The starting design is a 94-residue helical minibinder aimed at the flagellar protein FlgN from Lachnospiraceae.

Target: MDQFSNFIKLLNDYIALFDALIEIEQEKLMAAKKNRVTFVEEAMKKEQVFILKLRGFDKKREQLQQELGFSSLSFQQILEQSSGKEREQLLLLFPRFKERMLLLQEVSENAKKMIEINLHTIEKALAHQKVPSKEKKQTGTFHSKKI

Starting design: DEIEELIEIFDEELEELEKAKKKASRDDDDSDDIFDKAIKVFRRLLRRFSKAFARSDRDDDDESRRRSRRRFFAAADIMDDLLLLELKRFFRRL

Backbone model:
């Protein structure tokens, strides 16, 4: 397999990894919405494994770009230097790559926001329970519910 | 007594995660190493969480469970910030 074919394979491997991470982030978001601590924990364990895989891919990308003469070039610069069949492949693949990157970032931000909401909700509930009953002069409105 | 020690260690490791987040925000060159150390801290937190605290998938059963859930989500919140920083740095390399 020539080095350009290896580069194309790696870009497809990135896209597959981004798709897997997107699914994990959606799983984390749903688990957080349902306040399912164990499910959030499991999603975060998967996520950490996949982030480490991204680093492996990033290192291989740098090596392949160097072997192809594209050291330190952005994807746009690589596209500008490409021609023929190789350019046709990159014109199809780079937009997909970028679309998946942006989607992953969006889903990860949404999952993070849900975790923040859960944290703040719990903190408010705990602060309410700790408030001393120093406001006993209010009306005797009873609002105690047993579960 | 054992539980109080584990809670104190847990809170110390939460502070360590927060420091890692602050350092990662300022130091692009070391971000991967900082993230790796934070993963190790987070994994230790989860193990101590299982041993010391009753974990519950139910919301608001009692104050002890609520405090345990708060600690978990505080750690998860920090780890998500570190995840987003790592993704941002990765995307900048492309």
């Amino acid at each position: 397999m020539d080095q350009f074919s290896n580069f194309i394979k790696l870009l497809n491997d990135y896209i597959a990894l981004f798709d897997a991470l997107i699914e994990i982030e959606q799983e984390k978001l749903m688990a957080a919405k349902k306040n399912r601590v164990t499910f959030v924990e499991e999603a975060m364990k998967k996520e950490q494994v996949f982030i480490l895989k991204l680093r492996g891919f990033d290192k291989k990308r740098e090596q392949l770009q160097q072997e192809l003469g594209f050291s330190s070039l952005s994807f746009q610069q690589i596209l500008e230097q490409s021609s023929g069949k190789e350019r046709e492949q990159l014109l199809l693949l780079f937009p997909r790559f970028k679309e998946r990157m942006l989607l992953l970032q969006e889903v990860s931000e949404n999952a993070k926001k849900m975790i923040e909401i859960n944290l703040h909700t719990i903190e408010k509930a705990l602060a309410h329970q700790k408030v001393p009953s120093k406001e006993k002069k209010q009306t005797g409105t009873f609002h105690s519910k047993k579960i | 007594d054992e539980i109080e020690e584990l809670i104190e260690i847990f809170d110390e490791e939460l502070e360590e995660l927060e420091k890692a987040k602050k350092k990662a925000s300022r130091d692009d060159d070391d971000s991967d190493d900082i993230f790796d150390k934070a993963i190790k801290v987070f994994r230790r937190l989860l193990r101590r969480f299982s041993k010391a605290f009753a974990r519950s998938d139910r919301d608001d059963d009692d104050e002890s469970r609520r405090r345990s859930r708060r600690r978990f989500f505080a750690a998860a919140d920090i780890m998500d910030d570190l995840l987003l920083l790592e993704l941002k740095r990765f995307f900048r390399r492309l």

The binder lays its second and third helices across a mostly helical surface. Helix 2 follows the target from R55 to V37. Helix 3 runs from target L126, past K112, to F18 and M101, and the binder's tail meets target F75. All structures and outcomes here come from computation, and none has been checked in the laboratory.

Each candidate is compared with the reference, the best design so far, which is initially the starting design. Substitutions are always in the binder.

## Candidate 1

Q: What do F72Y and D81V do?

A: The candidate scores far below the reference. Binder F72 lies against target V37, V40 and E41, and tyrosine loses V40, perhaps because its hydroxyl suits that nonpolar spot poorly. Valine at 81 gives up the salt bridge to target K112 and hardly reaches it. Either loss could be responsible.

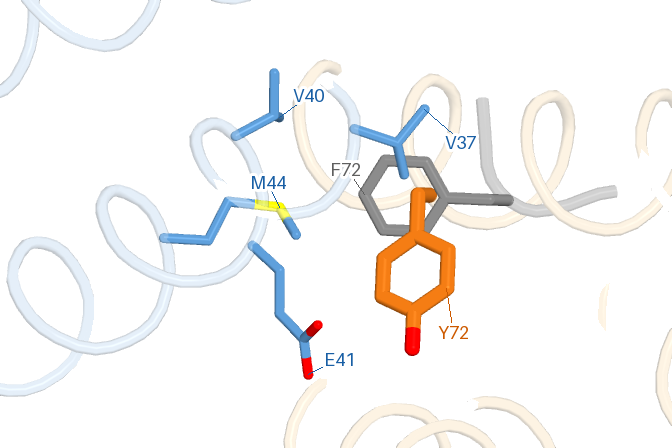
F72Y beside V37, V40, E41 and M44, with the old side chain gray, the new one orange and target residues blue. Dashes in these pictures mark polar contacts in a single prediction; the discussion ignores those that don't recur across predictions.

## Candidate 2

Q: How do D32Y and F90L fare?

A: Computed binding goes down. Binder D32 forms a salt bridge with target R55, whereas tyrosine finds no lasting partner. Position 90 moves from target L54 and D58 to Y14, F18, F97 and M101. The binder shifts and its D36 also loses R55, so the weakened hold on that arginine may matter.

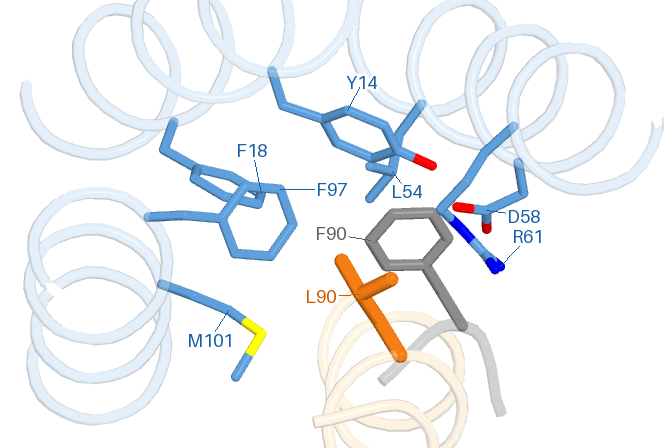
F90L among target Y14, F18, L54, D58, F97 and M101.

## Candidate 3

Q: What follows from R69L with L83E?

A: Predicted binding falls sharply, and the binder can no longer be placed reliably. In the reference, R69 hydrogen-bonds to target N35, which a leucine side chain cannot do. L83 rests on target E47 and I51, where glutamate would plausibly face both a like charge and a hydrophobic surface.

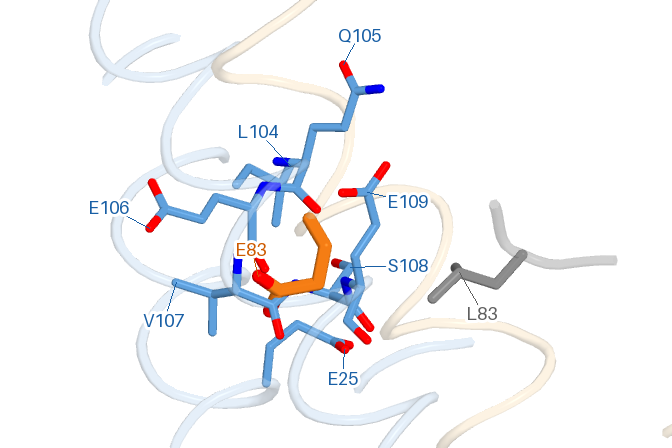
L83E, laid onto the reference pose, with target E25, L104, Q105 and S108.

## Candidate 4

Q: What about F35M and R66I?

A: The score is essentially unchanged. Methionine at 35 only grazes target I51, where phenylalanine sits firmly. Isoleucine at 66 keeps target L126 but loses A125 and the hydrogen bond to Q129, suggesting that this bond is dispensable.

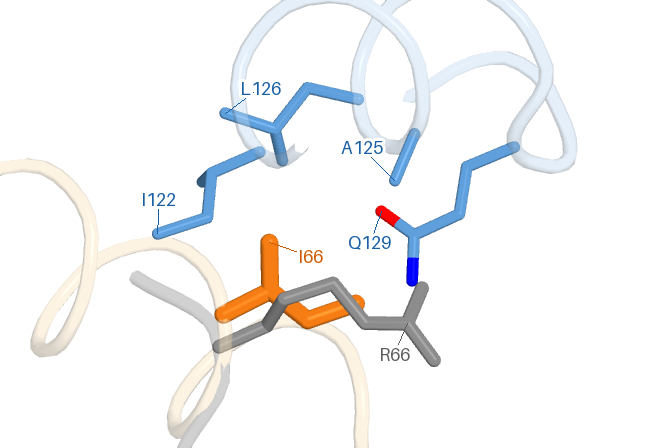
R66I near target I122, A125, L126 and Q129.

## Candidate 5

Q: How do D80E and L94T compare with the reference?

A: They score above it, and both carry forward in the new reference. Glutamate at 80 keeps the salt bridge to target K28 and adds packing against K28 and M44. Its extra methylene may give a better reach, despite nearby target E25 and E47. Threonine at 94 loses target R61 but retains F97 and the backbone hydrogen bond to F75. The gain belongs to the pair.

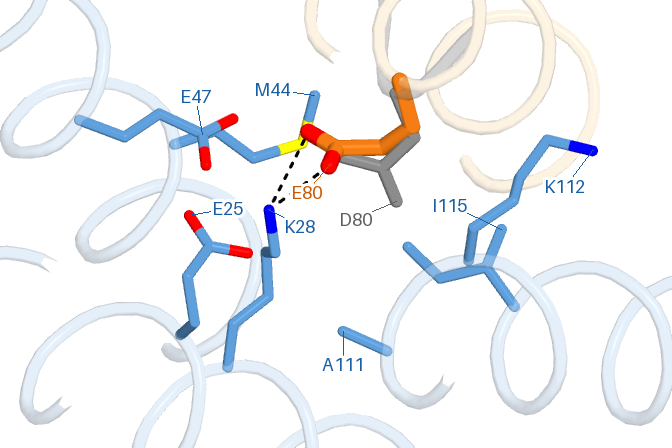
D80E among target E25, K28, M44, E47 and K112.

## Candidate 6

Q: What happens with I39K and F90Q?

A: This pair scores below the reference. Lysine at 39 merely brushes target Q48, which isoleucine contacts well. Glutamine at 90 hydrogen-bonds to target Y14 and the L54 backbone but leaves R55, and binder D36 loses its salt bridge there. The new polar bonds may not make up for the aromatic ring.

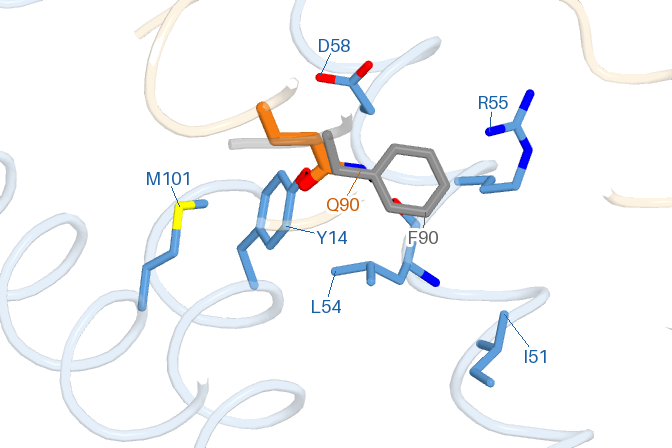
F90Q with target Y14, L54, R55 and D58.

## Candidate 7

Q: Where do S56Y and F73V lead?

A: Computed binding drops. Binder F73 spans target V37, I115, N118, L119 and I122, and the smaller valine loses V37 and I115. Tyrosine at loop position 56 makes no stable contact, while neighbouring D57 loses its salt bridge to target R36. The cost could lie in the loop or the helix.

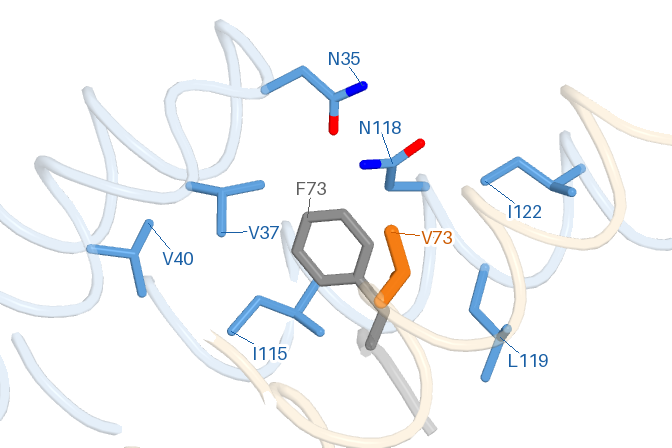
F73V facing target V37, I115, N118, L119 and I122.

## Candidate 8

Q: What is the effect of R70H with F73S?

A: The candidate scores level with the reference. Serine at 73 barely reaches the target's hydrophobic patch, while histidine at 70 keeps target I122 and L126 and gains a hydrogen bond to E123. That bond may compensate, but evidently a large side chain at 73 is not always needed.

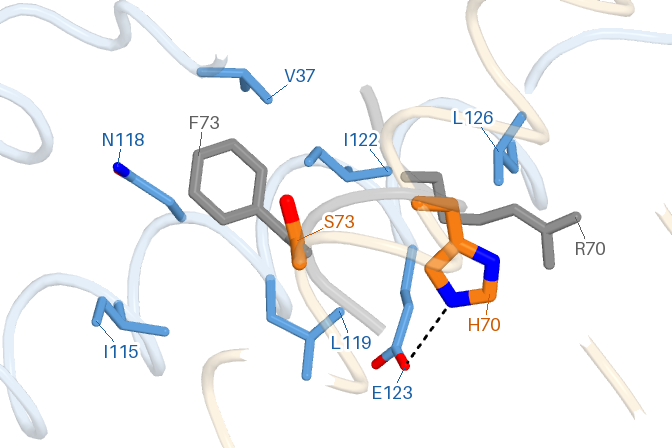
F73S and R70H with target V37, L119, I122, E123 and L126.

## Candidate 9

Q: How does F90Q fare alongside A76L?

A: The score comes out below the reference. Leucine at 76 trades alanine's contact with target M44 for K28 and I115, and its bulk may disturb the close fit of helix 3. Glutamine at 90 again loses target R55. Both F90Q candidates decline, which casts suspicion on it without isolating it.

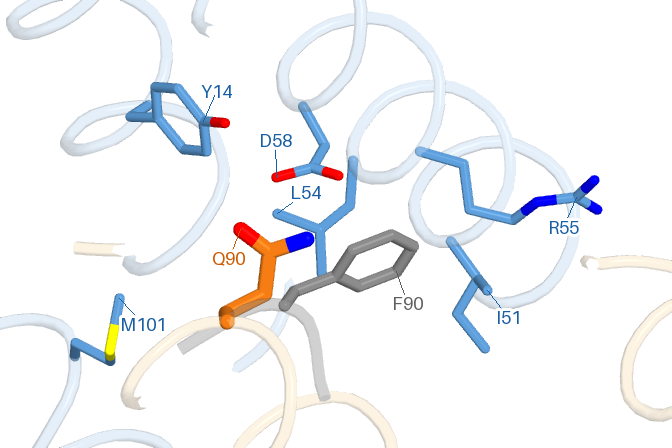
F90Q beside target Y14, L54, R55 and D58.

## Candidate 10

Q: What do E63R and R67M change?

A: Predicted binding goes down. Arginine at 63 extends beyond target Q129 to V131 and L126, hydrogen-bonding to the latter's backbone. Methionine at 67 keeps arginine's contact with target L126. These contacts do not explain the decline, though binder E80 also loses packing against target K28.

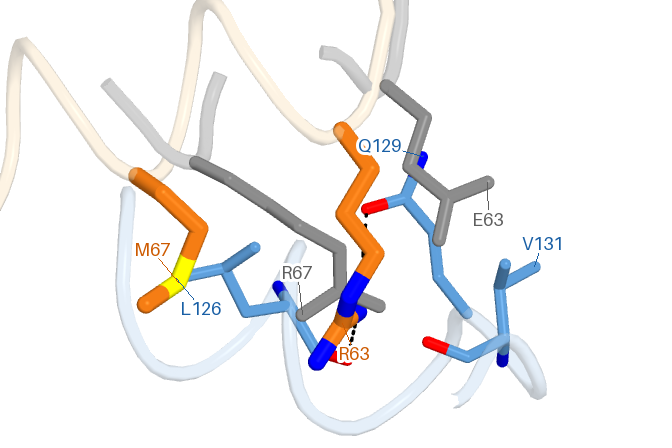
E63R and R67M near target L126, Q129 and V131.

## Candidate 11

Q: What comes of I39A and E86Y?

A: Computed binding goes up, and this candidate becomes the reference, keeping both substitutions. Binder E86 offers only a salt bridge to target R55. Tyrosine lies against L54 and R55 and hydrogen-bonds to R55 and D58, so a ring with a polar tip seems to suit this mixed surface. Alanine at 39 largely withdraws from target Q48, while binder R43 gains target L52. Neither substitution is tested alone.

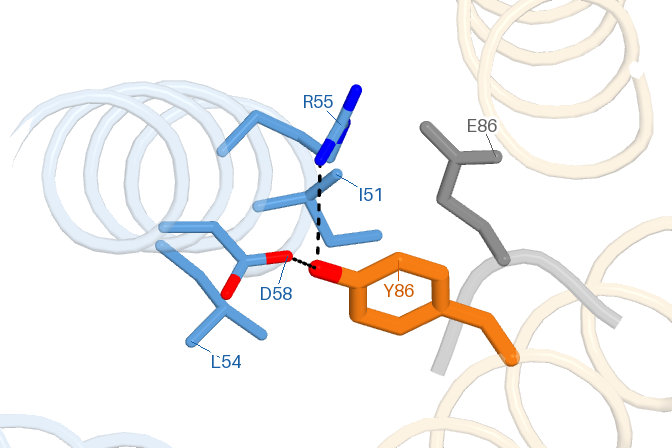
E86Y with target I51, L54, R55 and D58.

## Candidate 12

Q: What happens with F73Y and L83F?

A: The score holds about steady. Tyrosine at 73 keeps most of phenylalanine's packing, swaps target V40 for I115, and hydrogen-bonds to N35 and N118. Phenylalanine at 83 rests on target I51 just as leucine does, so its extra size finds no new partner.

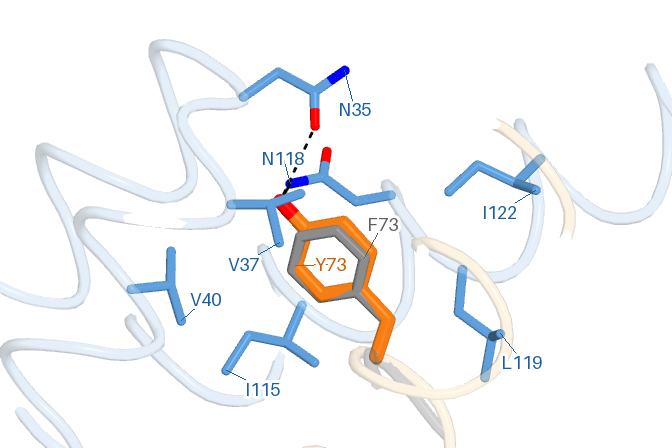
F73Y among target N35, V37, V40, I115 and N118.

## Candidate 13

Q: And F73Y with R66M?

A: Computed binding stays about the same. Tyrosine again bonds to target N35 and N118. Methionine at 66 keeps target L126 but drops A125 and Q129, as isoleucine does in candidate 4, reinforcing the idea that this edge tolerates change.

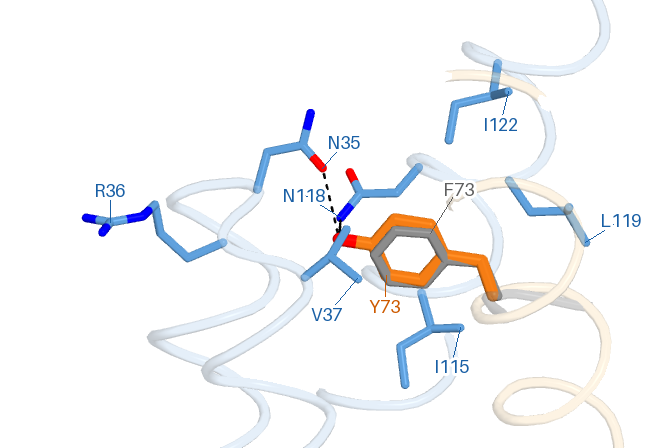
F73Y beside target N35, V37, N118, L119 and I122.

## Candidate 14

Q: How does E63N combine with F73Y?

A: The pair roughly ties with the reference. Asparagine at 63 touches target Q129 as glutamate does, though binder R66 loses its hydrogen bond there. Tyrosine repeats its bonds to target N35 and N118, which may only repay the cost of taking its hydroxyl out of water.

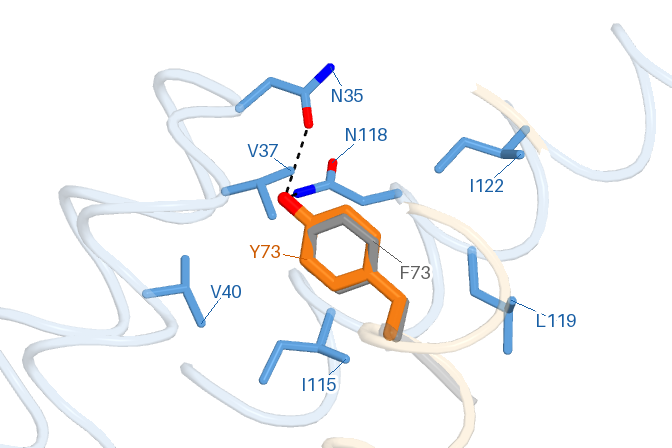
F73Y with target N35, V37, I115 and N118.

## Candidate 15

Q: What do F35Y and L83F do together?

A: They score below the reference. Tyrosine at 35 keeps target I51 but loses R55, and position 83 still meets I51. Since L83F appears in the neutral candidate 12, F35Y is the likelier cause, perhaps through an unpartnered hydroxyl.

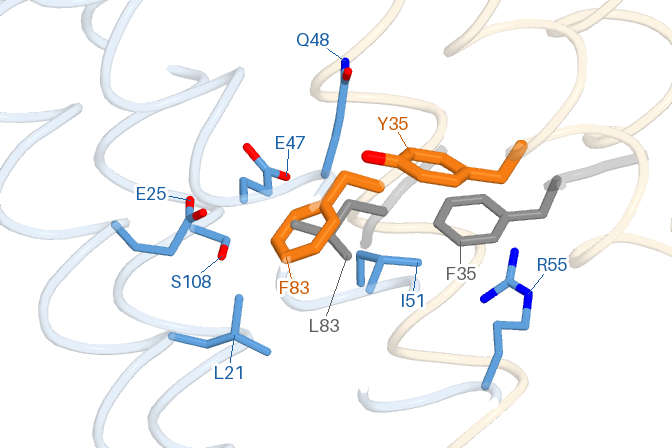
L83F and F35Y around target E47, Q48, I51 and R55.

## Candidate 16

Q: What is the result of F73Y with F90I?

A: Predicted binding hardly moves. Tyrosine makes its familiar bonds to target N35 and N118. In this reference F90 touches target Y14, F18, D58, F97 and M101, whereas isoleucine reaches just L54 and M101. A smaller hydrophobic side chain apparently can serve here, at least in this pairing.

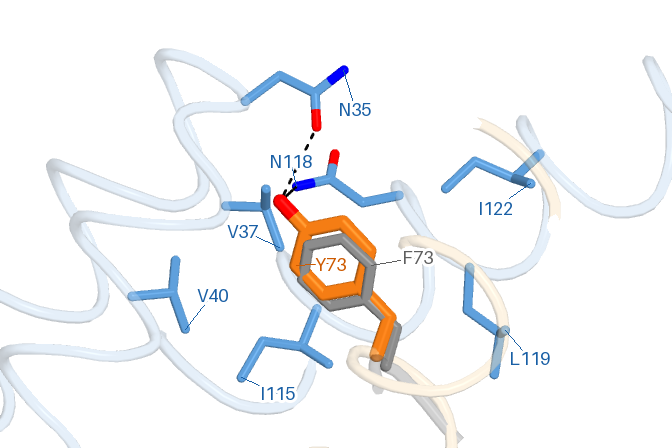
F73Y near target N35, N118, L119 and I122.

## Candidate 17

Q: How do L83Y and Y86K fare?

A: Computed binding goes down steeply, and the binder adopts a different pose. Lysine at 86 forms a salt bridge with target D58 but abandons tyrosine's contacts with L54 and R55, possibly repelled by the arginine. Tyrosine at 83 keeps target I51 and adds L54, but brings a hydroxyl to a hydrophobic site. Either could drive the move.

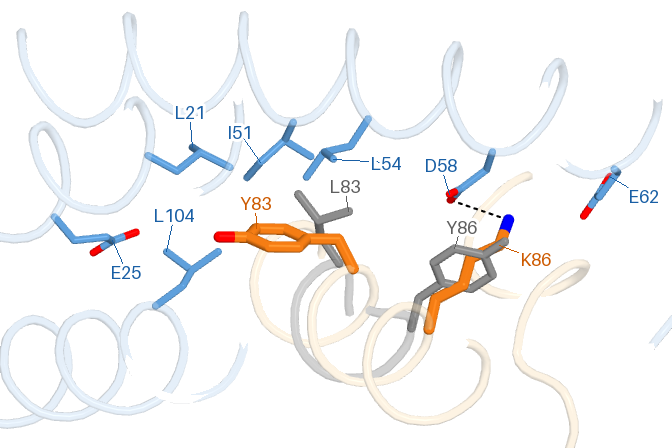
L83Y and Y86K with target I51, L54 and D58, the reference binder laid onto the new pose.

## Candidate 18

Q: What follows from F42L and D81E?

A: The candidate scores below the reference. Leucine at 42 keeps target M44 and Q48, and glutamate at 81 keeps the salt bridge to target K112. The direct contacts leave the drop unexplained, although binder R43 loses its hydrogen bond to target Q48.

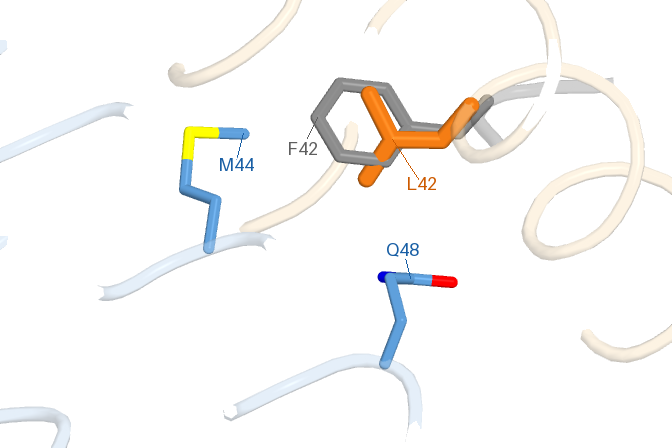
F42L against target M44 and Q48.

## The final design

Candidate 11 is the best overall. With I39A, D80E, E86Y and L94T, it scores far above the starting design, and its interface is predicted with confidence.

Final design: DEIEELIEIFDEELEELEKAKKKASRDDDDSDDIFDKAAKVFRRLLRRFSKAFARSDRDDDDESRRRSRRRFFAAADIMEDLLLLYLKRFFRRT

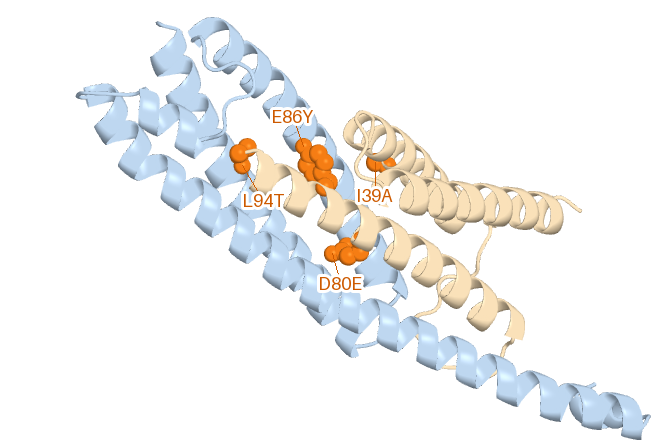
The whole final complex, with the target pale blue, the binder pale orange and the changed side chains as orange spheres.

## What this target wants

The predictions favor a hydrophobic face along helix 3, bordered by matched charges. Because substitutions come in pairs, each single-position preference is an inference.

Keep binder F72 against target V37 and V40, a small residue at 76 by M44, and a nonpolar one at 83 on I51. Position 90, facing target F18 and M101, appears to prefer a hydrophobic side chain, with phenylalanine the best supported. On helix 2, retain F35 against target I51 and F42 against M44; alanine suffices at 39.

Among the polar contacts, the predictions favor glutamate at binder 80 for target K28, aspartates at 77 and 81 for K112, and arginine at 69 for N35. Target R55 is well served by binder D32, D36 and Y86, whose ring also covers L54 while its hydroxyl is available to D58. At the tail, threonine at 94 preserves the backbone bond to target F75.

Binder positions 66 and 73 tolerate several side chains, and extra hydrogen bonds from 73 bring no evident predicted gain. Be wary of a hydroxyl at 35 or 72, charge or a hydroxyl at 83, lysine at 86, glutamine at 90, and removing the acids that face target R55 and K112 from positions 32 and 81.